The site on halocyanin from Halomarina oriensis posed a mixed chemical problem. A helix and neighbouring loops placed aspartate, glutamate and arginine side chains beside exposed tryptophan, isoleucine and leucine. A binder had to cover the greasy surface without stranding charged groups away from both water and a hydrogen-bonding partner.

The target sequence, possibly a single domain of the protein, was: MVGTVVVRGAEGNAPSAPTVVRPETDHVVQMTPDSFVPETLTVEVGASVGWVNGTGIAHSVTASEGRIPDEAAYFASGGFENEDAARADWEGPREGDVTHDQPYTHTFETPGEYDYFCILHEESMRGTVRVTD

The starting binder, a nanobody (VHH), was: QVKLEESGGGLVQAGRSLRLSCAASEHLSSFLLVGWFRQAPGKERESVAVIWSESGYTSYADSVKGRFTISRDNAKKTLYLQMNSLKPEDTAVYYCAARGFDPDSEMSWGQGTQVTVSS

A model of the two together, with the target as the first chain:
Amino acid sequence: MVGTVVVRGAEGNAPSAPTVVRPETDHVVQMTPDSFVPETLTVEVGASVGWVNGTGIAHSVTASEGRIPDEAAYFASGGFENEDAARADWEGPREGDVTHDQPYTHTFETPGEYDYFCILHEESMRGTVRVTD
Amino acid sequence: QVKLEESGGGLVQAGRSLRLSCAASEHLSSFLLVGWFRQAPGKERESVAVIWSESGYTSYADSVKGRFTISRDNAKKTLYLQMNSLKPEDTAVYYCAARGFDPDSEMSWGQGTQVTVSS
């Protein structure tokens, strides 16, 4: 599956590039076919971050439970409360898929380091948000 | 075209153990996830245990944690479920299932194997 891009065009007309919805957040992380850019993002407490996927490749933003500050809210695209729930979504409806018209956003309220990954590319597609006070 | 075939089901007394096997037609690492699901009479199908192929991360339903262990033998293309300390409420048809990496892929299902736990 690596390197394959599936683009969902409209009817059978000439292919068109998907329209990417830009989030109105303080920071933006781009999702490439295999990475988060920037891989490490440093923000201030209270900052909002948006993840944008302009590719035709399925991706998630999934916090690595146990590798975020103890007092922080869990975060995952699709709005799940823990890692098991975020993963279970991919056994069924895949509501956590960040699509070109559905960016994911999160506001970081607790200082510390937040590790996260894409469920489909778990070993190769990882990121970190560092939240400073 | 993925074929999944369960075996090892049967009638077993409560408190005893059973091991299920699932033979796959493809290498297990070619899937995003492989797992065991079950459906008791009159109930919805539920996830029991799943292995996420790339990392080896495992997840379990709360009702089976500490009693069931999922494992795989990639060389044999076989997924296992070790079911210890069986209870009557574990009675169900158990299905092996797998999902590919393609965002449009659907779960592939085995035909199921009956597990019946008697008191």

Residues are numbered sequentially along each chain, not by an antibody scheme. All structures and changes in binding were predicted, not measured. Each design was compared with its parent, the best design up to that point, and substitutions were carried forward only when a design became the new parent.

## Design 1: positions 59 and 102

The binder received threonine in place of Ser59 (CDR2) and arginine in place of Asp102 (CDR3). The serine had grazed target Asp84 and Glu91, and the aspartate had grazed target Arg94. Relative to the parent, the predicted interaction was neither stronger nor weaker. Thr59 remained marginal, while Arg102 hydrogen-bonded to Arg94 through its backbone, which needs no particular side chain. Neither substitution was kept.

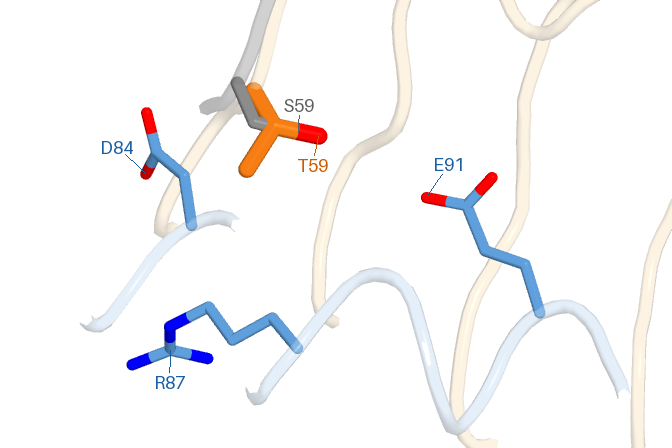
Threonine in place of Ser59 is shown with target Asp84, Arg87 and Glu91, with the old side chain gray, the new one orange and target residues blue. Here and below, any dashes link polar atoms that lie close in one sampled model; a bond that most other predictions lack is treated as absent in the text.

## Design 2: positions 33 and 101

Tyrosine went in place of Leu33 (CDR1), which had rested against target Glu91, and leucine in place of Phe101 (CDR3), which had rested against target Leu120. Put simply, the binder was predicted to stick far less tightly. No reliable bound arrangement emerged, so there were no new contacts to explain the loss.

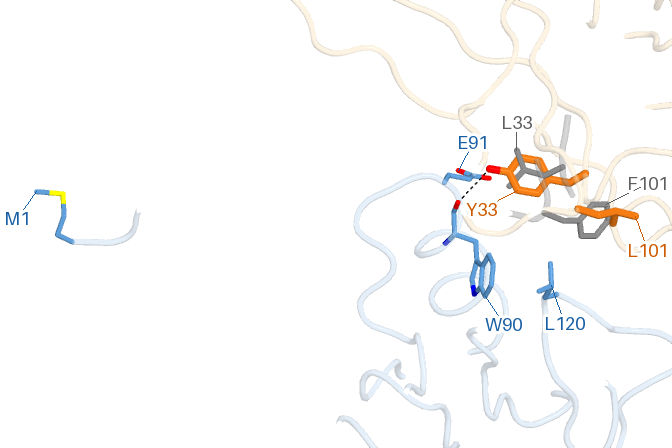
Tyrosine in place of Leu33 and leucine in place of Phe101 are shown with target Trp90, Glu91 and Leu120.

## Design 3: position 33

The only substitution was phenylalanine in place of Leu33, the binder residue lying against target Glu91. Predicted binding was improved, and this design became the parent.

Phe33 still packed against Glu91, but CDR3's contacts shifted. Binder Pro103 gained packing with target Trp90, Arg94 and Leu120. Binder Arg99 lost a hydrogen bond to the backbone of target Gly92, but also drew away from the like-charged Arg94. The larger ring may have helped indirectly, by reseating CDR3 and easing that repulsion.

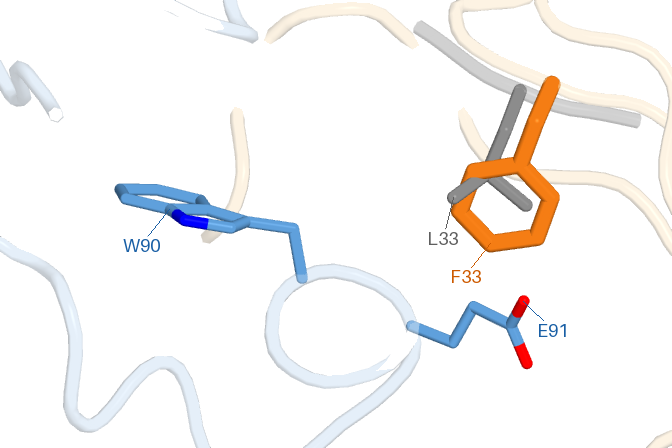
Phenylalanine in place of Leu33 is shown with target Trp90 and Glu91.

## Design 4: positions 103 and 104

In CDR3, tyrosines went in place of Pro103 and Asp104. The proline had touched target Ala58, Trp90, Arg94 and Leu120, and the aspartate had formed a salt bridge with Arg94. The computed verdict was strongly detrimental, and the binder found no dependable placement. Exchanging a compact, rigid residue and a charge partner for bulky rings plausibly spoiled the loop's fit.

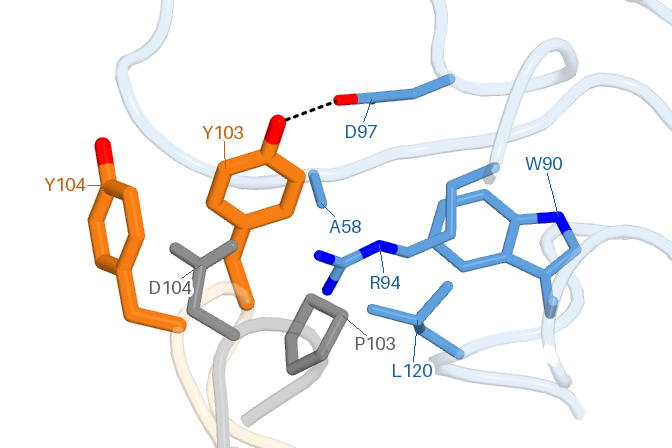
Tyrosines in place of Pro103 and Asp104 are shown with target Ala58, Trp90, Arg94 and Leu120.

## Design 5: positions 50 and 58

In CDR2, alanine went in place of Val50, which had brushed target Glu91, and serine in place of Thr58, which had brushed target Asp84. Relative to the parent, the predicted interaction was stronger, and this design became the new parent.

Both new residues stayed peripheral. Elsewhere, binder Phe37 gained packing with Glu91, Ser59 packed against Asp84, and the backbone of Tyr60 hydrogen-bonded to Asp84. Smaller side chains may have let this face settle closer to the target helix, although neither substitution was tested alone.

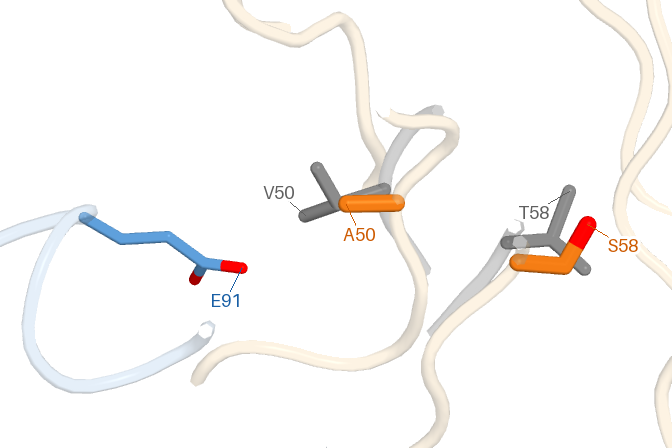
Alanine in place of Val50 and serine in place of Thr58 are shown with target Glu91.

## Design 6: positions 101 and 102

The binder received tyrosine in place of Phe101, by then only skimming target Leu120, and proline in place of Asp102, which had no consistent target contact. Put simply, it was expected to stick much less tightly, and its position on the target was unresolved. Proline restricts the backbone and may have distorted CDR3, but this pair could not establish that.

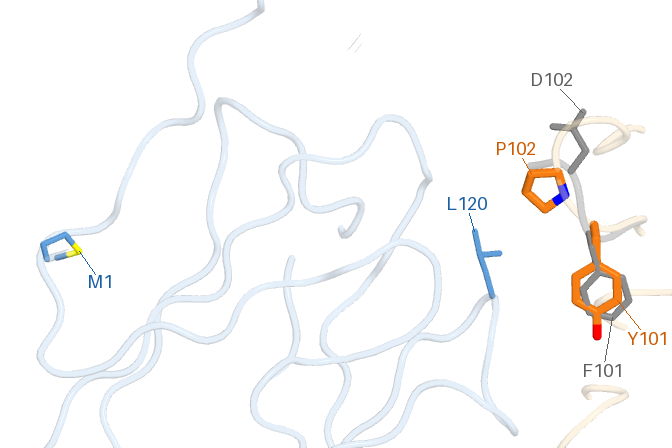
Tyrosine in place of Phe101 and proline in place of Asp102 are shown with target Met1 and Leu120.

## Design 7: positions 54 and 57

In CDR2, arginine went in place of Glu54 and asparagine in place of Tyr57. The glutamate had hydrogen-bonded to the backbone of target Glu122 and Glu123. The tyrosine had packed against target Glu83 and Arg87 and hydrogen-bonded to Asp84. Predicted binding was severely impaired, with no credible complex. Arginine might seem suited to an acidic loop, but it cannot replace a carboxylate as a hydrogen-bond acceptor, and asparagine lacks tyrosine's broad ring. Either could have mattered.

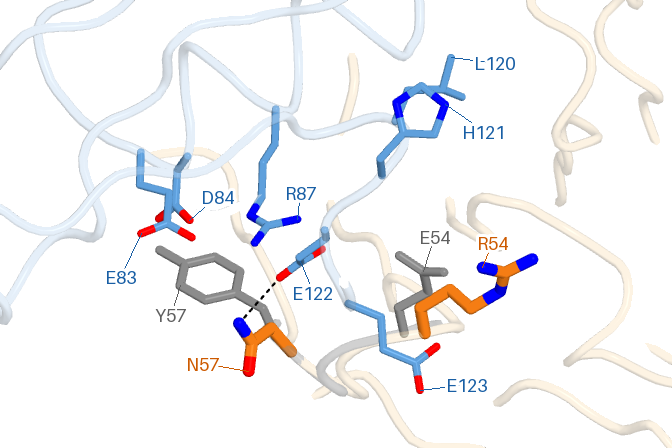
Arginine in place of Glu54 and asparagine in place of Tyr57 are shown with target Glu83, Asp84, Arg87, Glu122 and Glu123.

## Design 8: positions 59 and 103

Asparagine went in place of Ser59, which had lain against target Asp84, and leucine in place of Pro103, which had lain against target Arg94 and Leu120. The predicted effect was highly detrimental.

Asn59 added a hydrogen bond to target Glu91, and Leu103 packed against target Trp90 and Leu120. However, binder Asp104 lost its salt bridge to Arg94, Arg99 its hydrogen bond to the Trp90 backbone, and Trp52 its packing with Glu91. The local gains apparently came at the expense of the wider interface.

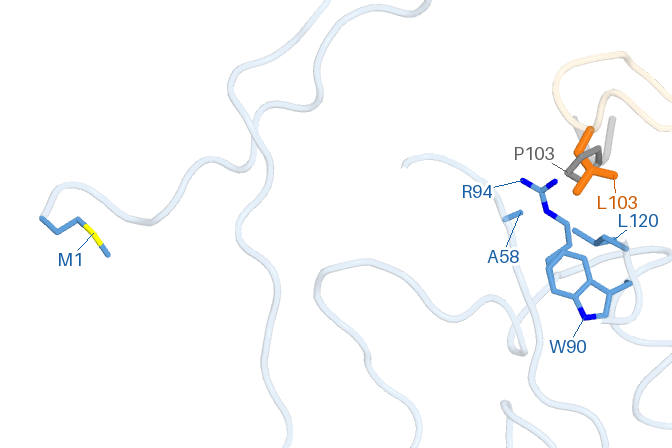
Leucine in place of Pro103 is shown with target Ala58, Trp90, Arg94 and Leu120.

## Design 9: positions 55 and 58

The binder received threonine in place of Ser55 (CDR2), which had touched and hydrogen-bonded to target Glu122, and methionine in place of Ser58, at the fringe of target Asp84. Relative to the parent, the modelled interaction was much weaker. Thr55 kept the serine's contacts and Met58 remained peripheral, so the contacts did not explain the result.

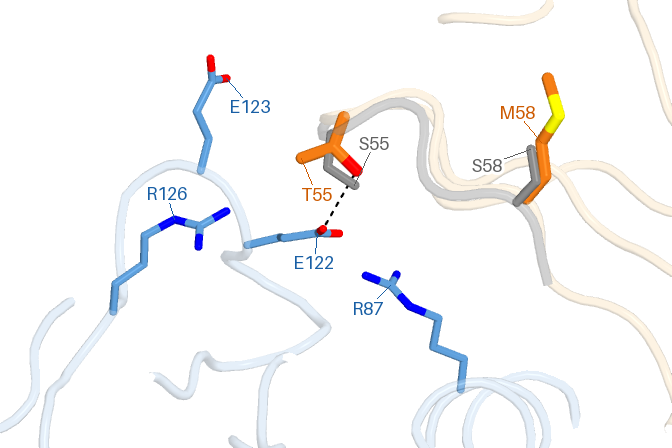
Threonine in place of Ser55 and methionine in place of Ser58 are shown with target Arg87, Glu122 and Glu123.

## Design 10: positions 59 and 102

Histidine went in place of Ser59, which had packed against target Asp84, and alanine in place of Asp102, which had no lasting target contact. Put simply, the binder was predicted to hold on far less tightly, and it could not be placed reliably. A ring at position 59 may have crowded the target helix, though the alanine could also have contributed.

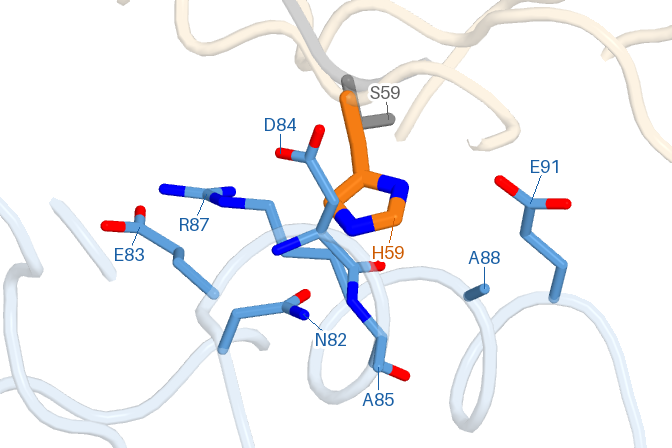
Histidine in place of Ser59, laid onto the parent's pose, is shown with target Asp84, Arg87, Ala88 and Glu91.

## Design 11: positions 57 and 101

Histidine went in place of Tyr57, which had engaged target Glu83, Asp84 and Arg87, and methionine in place of Phe101, which had grazed target Leu120. Computed binding was greatly impaired.

His57 kept the Asp84 hydrogen bond and Arg87 packing but lost Glu83, and Met101 made no persistent contact. Binder Trp52 also lost packing with target Glu91, as did Pro103 with target Arg94, suggesting a general loosening.

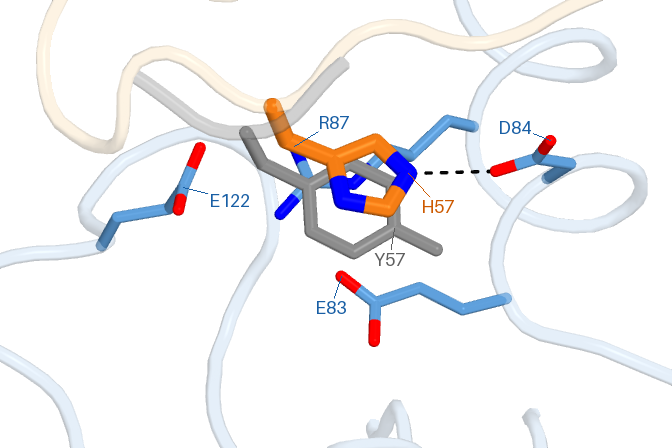
Histidine in place of Tyr57 is shown with target Glu83, Asp84 and Arg87.

## Design 12: positions 33 and 101

The binder received leucine in place of Phe33, which had packed against target Glu91, and proline in place of Phe101, at the edge of target Leu120. The predicted verdict was strongly detrimental, with no trustworthy bound structure. This undid the favorable substitution of design 3, and proline may additionally have strained CDR3.

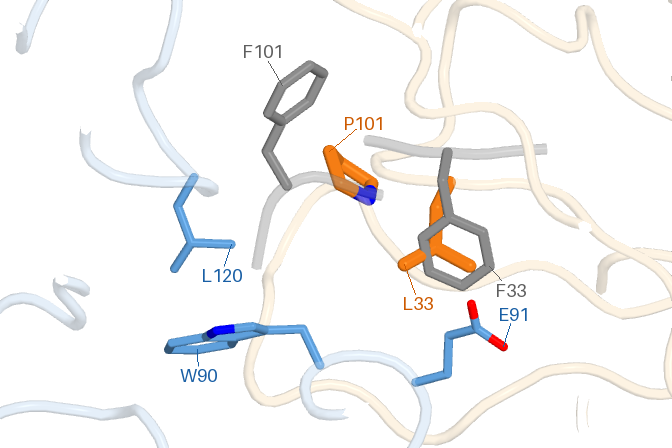
Leucine in place of Phe33 and proline in place of Phe101 are shown with target Trp90, Glu91 and Leu120.

## Design 13: positions 50 and 55

Prolines went in place of Ala50, which had brushed target Glu91, and Ser55, which had hydrogen-bonded to target Glu122. Relative to the parent, the predicted interaction was far weaker, and no clear binding mode appeared. Proline has neither a hydroxyl nor a backbone NH, so it may have disrupted both the Glu122 bond and the shape of CDR2.

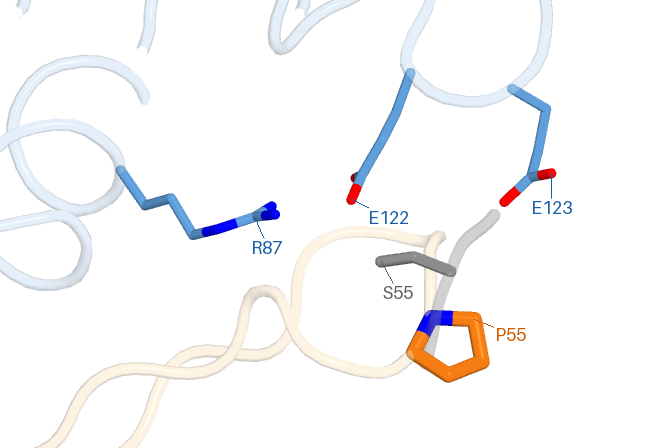
Proline in place of Ser55, laid onto the parent's pose, is shown with target Arg87, Glu122 and Glu123.

## Design 14: positions 52 and 54

In CDR2, leucine went in place of Trp52 and aspartate in place of Glu54. The tryptophan had spanned target Arg87, Glu91 and Ile119, and the glutamate had bonded to the backbone of target Glu122 and Glu123. Put simply, the binder was expected to stick much less tightly, and its placement was uncertain. Both replacements were smaller and may have fallen short of those partners.

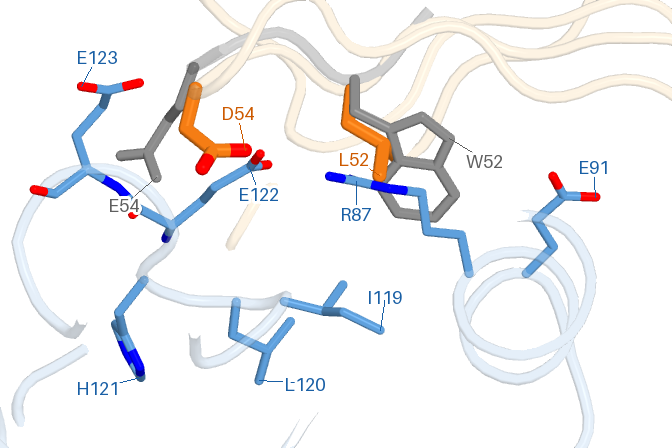
Leucine in place of Trp52 and aspartate in place of Glu54, laid onto the parent's pose, are shown with target Arg87, Glu91, Ile119, Glu122 and Glu123.

## Design 15: positions 52 and 55

Phenylalanine went in place of Trp52, which had covered target Arg87, Glu91 and Ile119, and valine in place of Ser55, the hydrogen-bond partner of target Glu122. Predicted binding was badly impaired, leaving no convincing complex. Phenylalanine offers less surface and valine has no hydroxyl, but their effects could not be separated.

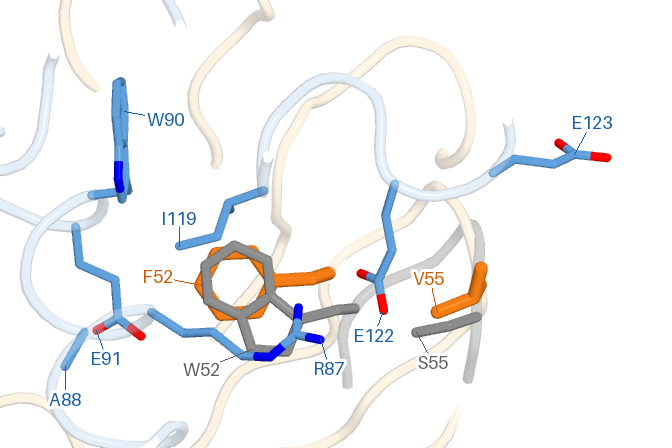
Phenylalanine in place of Trp52 and valine in place of Ser55 are shown with target Arg87, Trp90, Glu91, Ile119 and Glu122.

## Design 16: position 57

The sole substitution was histidine in place of Tyr57, the binder's contact with target Glu83, Asp84 and Arg87. The computed effect was highly detrimental. His57 again kept Asp84 and Arg87 but missed Glu83. This substitution alone could therefore account for design 11, and tyrosine's reach and surface probably mattered beyond its hydrogen bond.

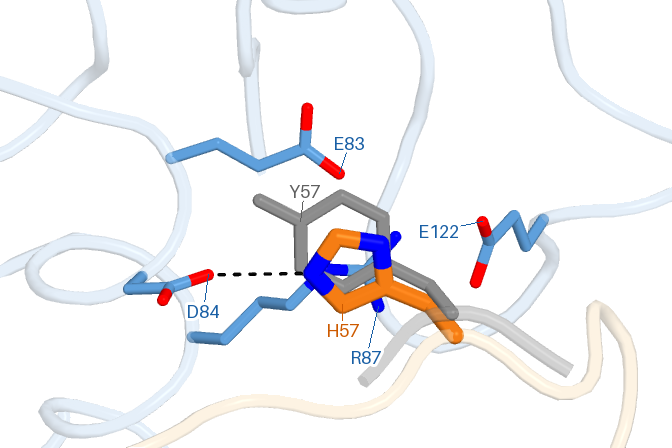
Histidine in place of Tyr57 is shown with target Glu83, Asp84, Arg87 and Glu122.

## Design 17: position 54

The binder received only aspartate in place of Glu54, which had packed against target Glu123 and hydrogen-bonded to its backbone and that of Glu122. Relative to the parent, the predicted interaction was much weaker, with no well-defined bound structure. The charge was unchanged, so the likely problem was a side chain one methylene too short. This also meant that design 14 said little about Trp52.

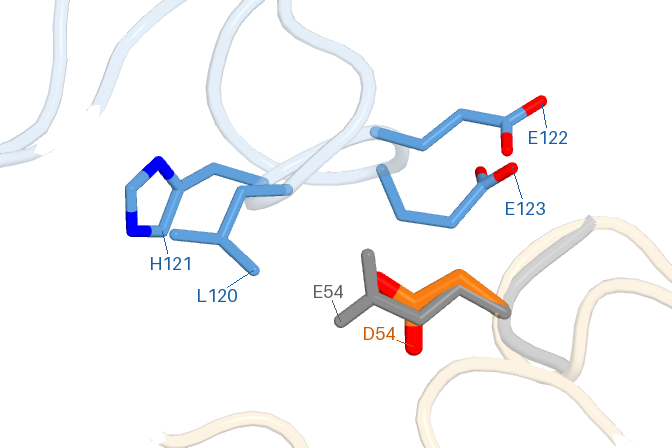
Aspartate in place of Glu54 is shown with target His121, Glu122 and Glu123.

## Design 18: positions 32 and 101

Histidine went in place of Leu32 (CDR1), which had packed against target Leu120, and tyrosine in place of Phe101, which had only skimmed it. Put simply, the binder was predicted to stick more tightly, and both substitutions were kept.

His32 packed against target Trp90, Ile119 and Leu120 and hydrogen-bonded to the Ile119 backbone. Tyr101 stayed marginal, while binder Ser59 gained packing with target Arg87. A polar ring can cover greasy surface while satisfying a backbone group, making histidine the likelier contributor, though it was not tested alone. The tolerance of Tyr101 here also pointed toward proline as the trouble in design 6.

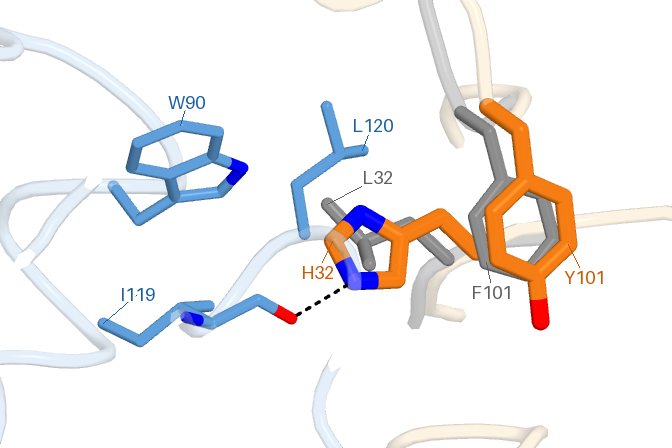
Histidine in place of Leu32 and tyrosine in place of Phe101 are shown with target Trp90, Ile119 and Leu120.

## What the predictions favored

Design 18 was the best overall, with a confidently modelled interface and far better predicted binding than the start. It carried the substitutions His32, Phe33, Ala50, Ser58 and Tyr101.

Its sequence was: QVKLEESGGGLVQAGRSLRLSCAASEHLSSFHFVGWFRQAPGKERESVAAIWSESGYSSYADSVKGRFTISRDNAKKTLYLQMNSLKPEDTAVYYCAARGYDPDSEMSWGQGTQVTVSS

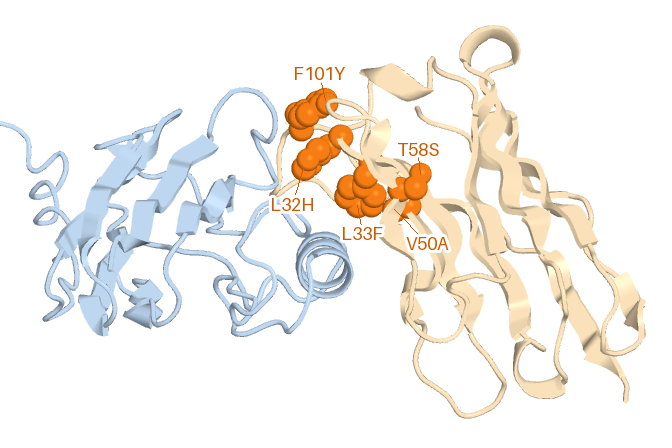
The final complex is shown with the target pale blue, the binder pale orange and the side chains that differ from the start as orange spheres.

Around target Trp90, Glu91, Ile119 and Leu120, the predictions favored rings: histidine at binder position 32, phenylalanine at 33 and tryptophan at 52, though Trp52 was never varied alone. Framework Phe37 and Ser47 also met Glu91, and Lys65 formed a salt bridge with target Asp84, but these went untested.

The clearest requirements were tyrosine at binder position 57, spanning target Glu83, Asp84 and Arg87, and glutamate at 54, reaching the backbone of target Glu122 despite the nearby negative charge. The better designs also kept Ser55 for its hydrogen bond to Glu122, small residues at 50, 58 and 59, and Pro103 and Asp104 near target Leu120 and Arg94, although this evidence came from paired substitutions.

The predictions argued against shortening binder Glu54 or Tyr57 and, less directly, against new prolines in the loops or added bulk beside the target helix. On this charged surface, they favored side chains with the right reach and shape, and matching the charge alone was not enough.